The target is a MEDS domain-containing protein from Pseudonocardiaceae.

Target sequence: MLYRGQCQRDDLMAEFLSGGLRTGDRCYCMIASDKHQRIADAVSARTGRVPDGAVPGAAGRIDFVAPEGSHLGRGDFVSDRMLQFWDDWAIATFDRDGVAHARIIADMSWAKALVDDDGFVMDLARYETRFTVWASRHPQVTACMYDLDRFDGDVIVPIVRAHPKVWMNGVVLTNPYHLRSEYLSDAETRELTGHAAATR

Starting nanobody, numbered sequentially rather than by an antibody scheme: DVQLVESGGGLVQAGGSLRLSCAASGFNYRLLAEYWGRQAPGKGREWVSFINSDGTKTAYASSVKGRFTISRDNAKNTLYLQMNNLKPEDTALYYCAKLYLKGSTLEWSWGQGTQVTVSS

Here is the predicted structure of the unmutated complex.
């Protein structure tokens, strides 16, 4: 998701998460800890608009996680470790807990402090590409949120190329090249493609 | 754990009234919203009424507007649904629900429900 400003971020995040509560999804929301209550309030406000004939959702759940409380720590950005976290999370969520469907949403504003470090933007784009392959193997929908007022084109363009779909201004655009990202080596592509086939 | 127990259901003649109660136990979390829902025989579940955490906003399904009133007694930690001018189509299992923030987790708790049967 590409957005502008904190108000739009909060609205989009609340809409995505309130949809998960209504459908009974397990939701994972990564955002700074001082935003957790404000996002919870925004989600709650959207649940108060119950249309006639709406089904009360199955018990949905939103877990709020701060970036510093995950494997996404600023000094510890390592693509293989982050993907291992998601593999472990998928086992706990879908196999152990028996969750049918999940929603994952992340505010990527933590990355702003790192964009000037050598190779970080390309490592982030490589991670996002590998994460997209992971996501195709699991019953979930994921949104990574980038603020266009904080990130410029030399960050945004690689990130867009790493994703199968982009949301901007109420429009979803399909990226047909997400599996052939120029940011993966041939060996990395074969490994990820072989791994996806093994999880069927 | 949060437990919600509904009471006050029963058999009532059309045009009659009932007052449903929802008692909470094990609840010491930040309340965000409270609901009544229902499920009629052979039909899907539907939302009936909503009240926000400070009681300043309420909402009702159009089928019950003007007949049902949601309220809360914070001192007793109890949610109510006053049902007036009951109709046979109001026959359903009625549930209460709470939406709350438990640490960094936003989740629902649901009651088992109380049966309301309206005879013509």
């Amino acid at each position: 998701m590409l957005y502008r400003g904190q108000c739009q971020r909060d609205d989009l995040m609340a809409e995505f998460l309130s949809g998960g509560l209504r459908t009974g999804d397990r939701c994972y929301c990564m955002i700074a800890s001082d935003k957790h209550q404000r996002i919870a309030d925004a989600v709650s406000a959207r649940t108060g608009r119950v249309p006639d004939g709406a089904v009360p959702g199955a018990a949905g759940r939103i877990d709020f996680v701060a970036p510093e409380g995950s494997h996404l720590g600023r000094g510890d950005f390592v693509s293989d470790r982050m993907l291992q976290f998601w593999d472990d999370w998928a086992i706990a969520t879908f196999d152990r807990d028996g969750v049918a469907h999940a929603r994952i949403i992340a505010d990527m504003s933590w990355a702003k402090a790192l964009v000037d470090d050598d190779g970080f933007v390309m490592d982030l784009a490589r991670y996002e590409t590998r994460f997209t392959v992971w996501a195709s193997r699991h019953p979930q929908v994921t949104a990574c949120m980038y603020d266009l007022d904080r990130f410029d084109g030399d960050v945004i363009v690689p990130i867009v190329r790493a994703h199968p779909k982009v949301w901007m201004n109420g429009v979803v655009l399909t990226n047909p090249y997400h599996l052939r990202s120029e940011y993966l080596s041939d060996a990395e592509t074969r490994e990820l493609t072989g791994h996806a086939a093994a999880t069927r | 754990d949060v437990q919600l127990v509904e009471s006050g259901g029963g058999l009532v003649q059309a045009g009659g009234s009932l007052r449903l109660s929802c008692a909470a136990s094990g609840f010491n979390y930040r309340l965000l919203a409270e609901y009544w829902g229902r499920q009629a025989p052979g039909k899907g579940r539907e939302w009936v009424s909503f009240i926000n955490s400070d009681g300043t906003k309420t909402a009702y399904a159009s089928s019950v507007k003007g007949r049902f009133t949601i309220s809360r007694d914070n001192a007793k930690n109890t949610l109510y649904l006053q049902m007036n001018n009951l109709k046979p189509e109001d026959t359903a299992l009625y549930y209460c629900a709470k939406l709350y923030l438990k640490g960094s987790t936003l989740e629902w708790s649901w009651g088992q429900g109380t049966q309301v049967t309206v005879s013509s």

All structures and binding effects described here are computed predictions, not laboratory measurements.

What does L106G, in the binder's CDR3, do to the starting design?

Result: Predicted affinity falls sharply. In the starting design, our first reference, L106 rests against target A40, V43 and I62 and forms a backbone hydrogen bond with I62. The candidate cannot be placed reliably on the target. Glycine probably leaves this hydrophobic patch uncovered and loosens the paired backbone.

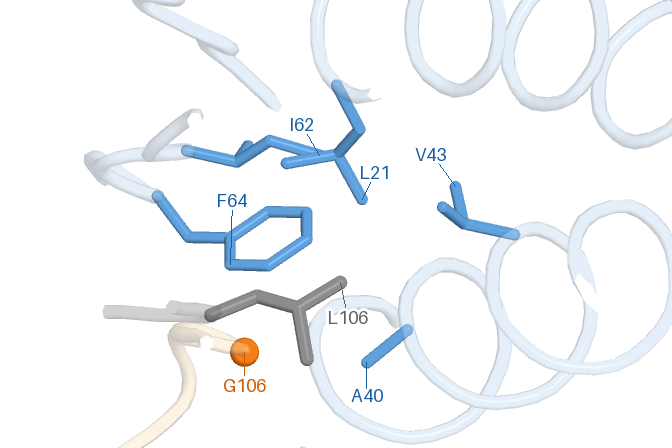
L106G is overlaid on the reference pose near target A40, V43 and I62, with the old side chain gray, the new residue orange and target residues blue. Here and below, any dashes link polar atoms that lie close in one sampled model; some don't hold up in repeat predictions, and the text doesn't count them.

How does L101Q, also in CDR3, fare?

Result: The candidate is a much poorer predicted binder. L101 lies against target Q37, A40 and F64, and with glutamine no dependable binding arrangement emerges. The two side chains are similar in size, which suggests that a polar amide is unsuited to this largely nonpolar spot.

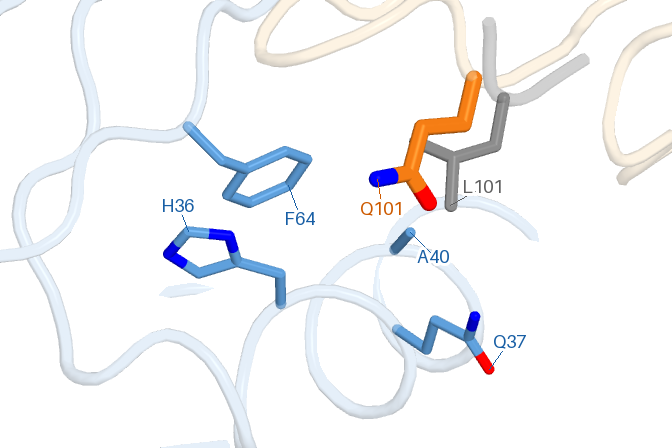
L101Q is superimposed on the reference pose beside target Q37, A40 and F64.

What follows from the CDR3 mutation S104D?

Result: It is predicted to diminish binding greatly. S104 touches target F64 and hydrogen-bonds to its backbone through both main chain and side chain. The candidate's placement is uncertain, but aspartate cannot donate a hydrogen bond as serine does, and its charge may be costly so near the target strand.

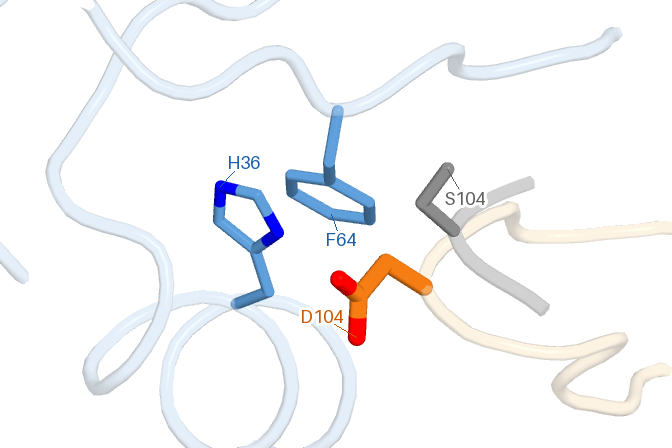
S104D is drawn on the reference pose with target H36 and F64.

What happens with F50W/L101R, spanning CDR2 and CDR3?

Result: Predicted affinity falls steeply. In the reference, F50 lies against target G48 and L101 covers the patch around target F64, whereas the candidate finds no convincing fit. Tryptophan may be too bulky, or arginine too polar, as glutamine seems to be at 101. Their effects cannot be separated.

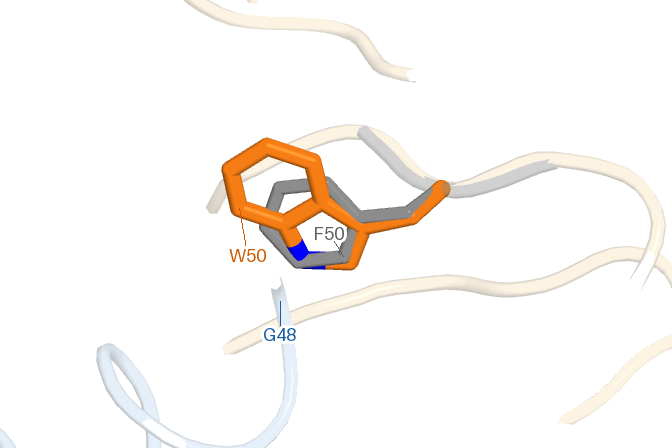
F50W is set on the reference pose next to target G48.

How does Y35A/A59P, in CDR1 and CDR2, compare?

Result: The pair is predicted to boost binding, and this candidate becomes the reference. Y35 touches target T47 and hydrogen-bonds to its backbone and side chain, while A35 makes no lasting contact. Binder F50 and W108 now reach T47 instead, and P59 sits against target G48, which alanine only grazed. Removing tyrosine may let the target loop settle differently, and proline may stiffen the binder while adding nonpolar surface, but neither mutation is tested alone.

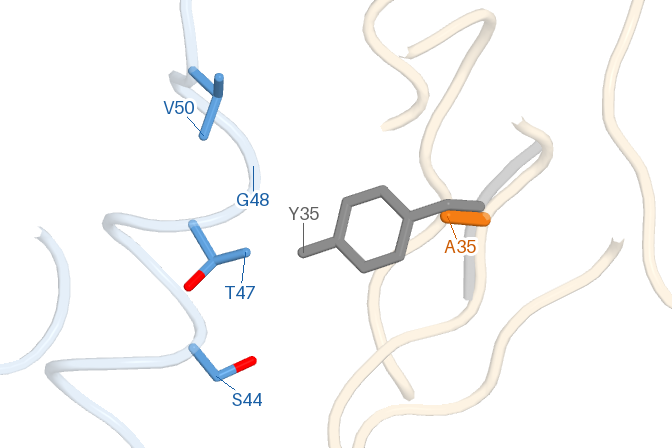
Y35A is shown with target S44, T47, G48 and V50.

What is the effect of R30H/F50H, which puts histidine into CDR1 and CDR2?

Result: This is a far poorer predicted binder than the new reference. There, R30 forms a salt bridge with target D41, and F50 leans on target T47 and G48. The candidate yields no trustworthy complex. Histidine is shorter than arginine, mostly uncharged, and more polar than phenylalanine, so either interaction could suffer.

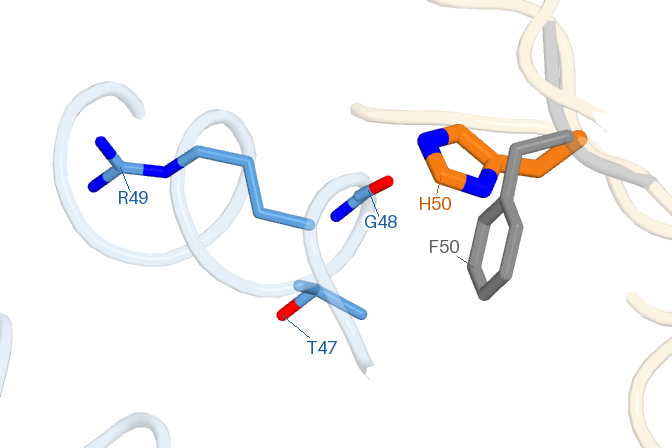
F50H is overlaid on the reference pose by target T47, G48 and R49.

Does the CDR1 mutation L32S change predicted affinity?

Result: Predicted affinity rises, and L32S joins Y35A/A59P in the reference. L32 contacts target A40 and D41 as well as S44, to which its backbone hydrogen-bonds, whereas serine only brushes S44. Elsewhere, binder A33 meets S44, W47 hydrogen-bonds to the backbone of target R22, and F50 leaves target T47 and G48 for R22. Binder W108 also lets go of T47. The smaller residue seems to allow a better overall seating at the cost of its own contacts.

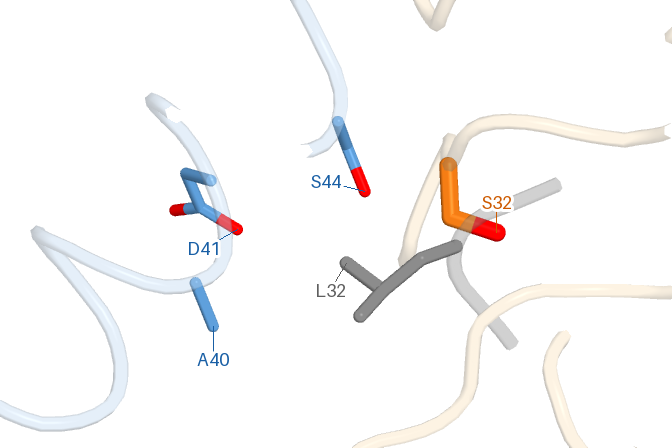
L32S appears beside target A40, D41 and S44.

What does P59L/L99Y, in CDR2 and CDR3, bring?

Result: It is predicted to diminish binding. Binder position 59 exchanges target T47 and V50 for R49. Position 99 keeps target S44 but trades L21 for contact and a hydrogen bond with the backbone of G60. The contacts that binder A33, W47 and F50 gained with L32S disappear, and F50 returns to target T47 and G48. The larger side chains may undo that seating, though either could be responsible.

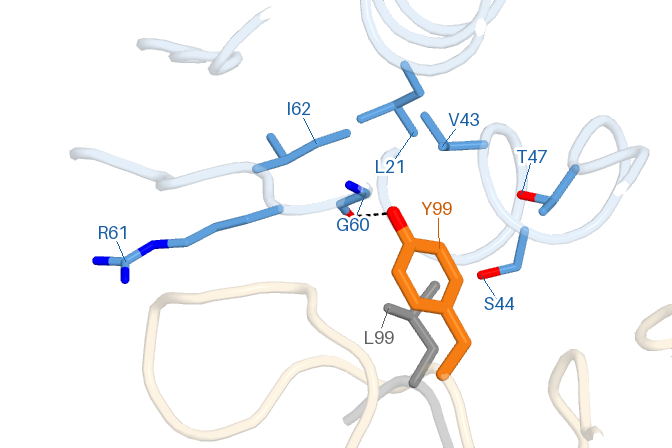
L99Y is shown among target L21, S44, G60 and I62.

How do the two CDR3 threonines of S104T/L106T perform?

Result: Predicted affinity falls a long way. In the reference, S104 and L106 pair with the target backbone at F64 and I62, and the leucine nestles among target A40, V43, I62 and F64. No clear binding mode remains. Threonine branches close to the backbone, so it may crowd position 104 or underfill the hydrophobic site at 106.

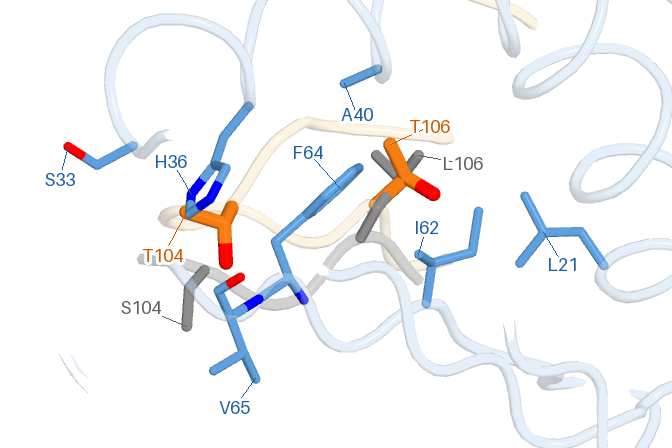
S104T/L106T is superimposed on the reference pose near target A40, I62 and F64.

What comes of N52M in CDR2?

Result: The mutation is predicted to diminish binding severely. N52 touches target A45 and hydrogen-bonds to its backbone at the end of a helix. The candidate has no reliable placement, plausibly because methionine is longer and lacks the amide needed for that bond.

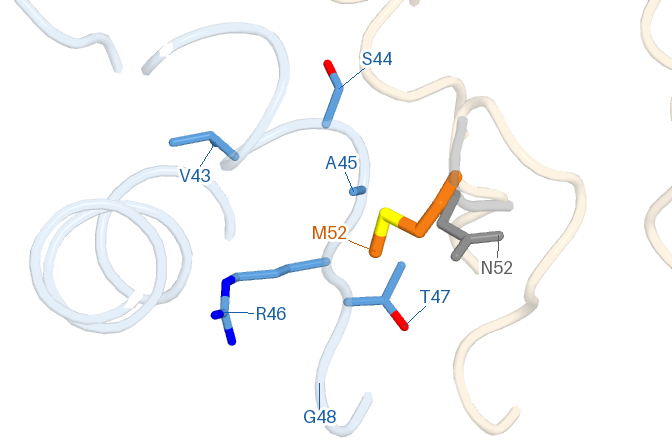
N52M is drawn on the reference pose with target S44, A45 and R46.

Where does S32Y/P59A, in CDR1 and CDR2, leave the design?

Result: It becomes a much poorer predicted binder. In the reference, S32 skims target S44 and P59 rests on target T47 and V50, but the candidate's position is unresolved. Tyrosine restores bulk where trimming helped, and alanine gives up the proline ring. Either or both may account for the loss.

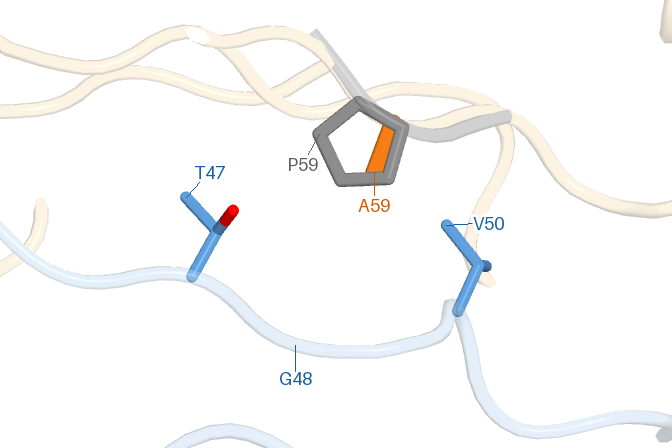
P59A is set on the reference pose beside target T47, G48 and V50.

What about P59F alone in CDR2?

Result: Predicted affinity falls. Proline fits against target T47 and V50, whereas phenylalanine only grazes G48 and V50. In the binder's framework, R45 loses its backbone hydrogen bond with target V55 and meets P56, while W47 leaves target R22 and P51 for A54. Binder A33 also picks up T47. Proline's compact, rigid shape appears to matter more here than hydrophobic size.

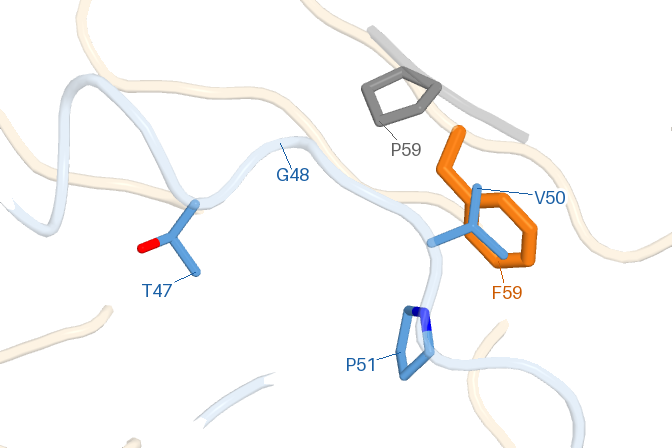
P59F appears with target T47, G48, V50 and P51.

How does the design respond to R30F/S32E in CDR1?

Result: The pair is predicted to diminish binding greatly. R30 touches target Q37 and forms the salt bridge with D41, while F30 holds no persistent contact. E32, like serine, only skims target S44. Binder S104 and W108 also lose side-chain hydrogen bonds to the target backbone at F64 and L21, respectively. Removing a positive charge and adding a negative one near D41 is a plausible cause, although neither mutation is isolated.

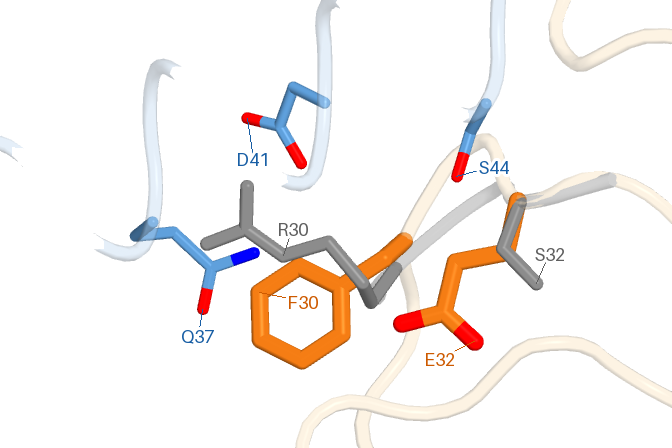
R30F/S32E is shown with target Q37, D41 and S44.

What does another CDR1 pair, R30G/A33I, do?

Result: Predicted affinity falls sharply. The reference has R30 paired with target D41 and A33 against target S44, and the candidate settles into no credible arrangement. Glycine cannot make the salt bridge, and branched isoleucine may not fit where alanine does. The share of each is unknown.

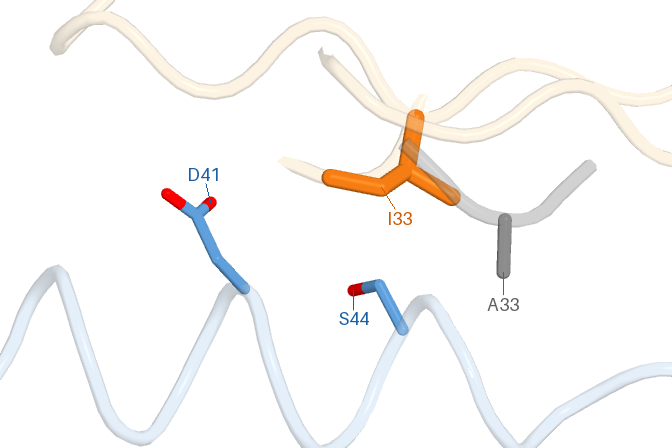
A33I is overlaid on the reference pose near target D41 and S44.

How does A33Q, by itself in CDR1, compare with the reference?

Result: It gives a far poorer predicted binder. Glutamine keeps alanine's contact with target S44, reaches T47, and the residue gains hydrogen bonds to both. However, binder R30 loses target Q37, and binder R45 and N52 lose hydrogen bonds to the target backbone at V55 and A45. The local gains do not explain the outcome, but the longer side chain may push other parts of the interface out of position.

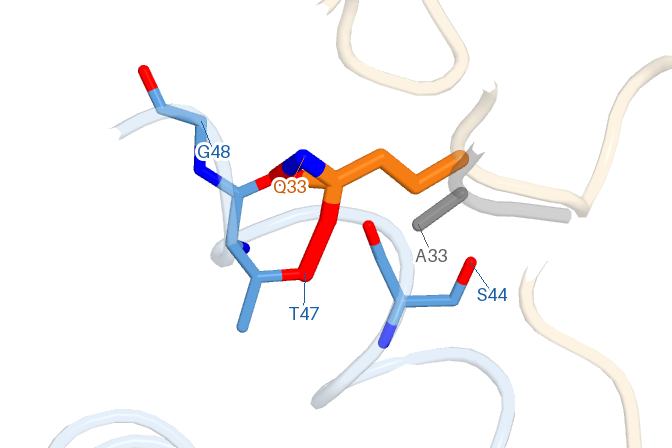
A33Q appears beside target S44, T47 and G48.

The best design overall carries L32S/Y35A/A59P. It is a far better predicted binder than the start, and its interface is modelled with moderate confidence.

Final sequence: DVQLVESGGGLVQAGGSLRLSCAASGFNYRLSAEAWGRQAPGKGREWVSFINSDGTKTPYASSVKGRFTISRDNAKNTLYLQMNNLKPEDTALYYCAKLYLKGSTLEWSWGQGTQVTVSS

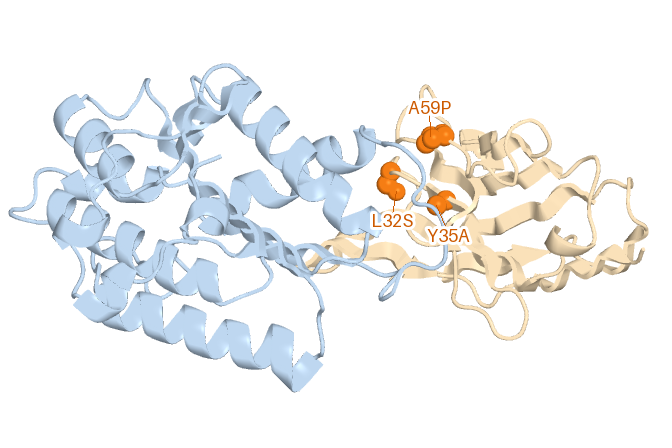
The final complex has the target in pale blue, the binder in pale orange and the L32S/Y35A/A59P side chains as orange spheres.

Against this target, the predictions favor a CDR3 that pairs with the strand at target I62 and F64, with a small serine at binder position 104 and leucines at 101 and 106 covering the neighboring hydrophobic surface. They also favor binder N52 for its hydrogen bond to target A45, small residues at 32 and 33 facing target S44, and proline at 59 against target T47 and V50. Support for the binder's positive R30, small A35, aromatic F50 and aliphatic L99 comes only from paired mutations. The changes to avoid are polar or undersized replacements for L101 and L106, charge at 104, and extra bulk at 32, 33 or 59, even when it adds local hydrogen bonds.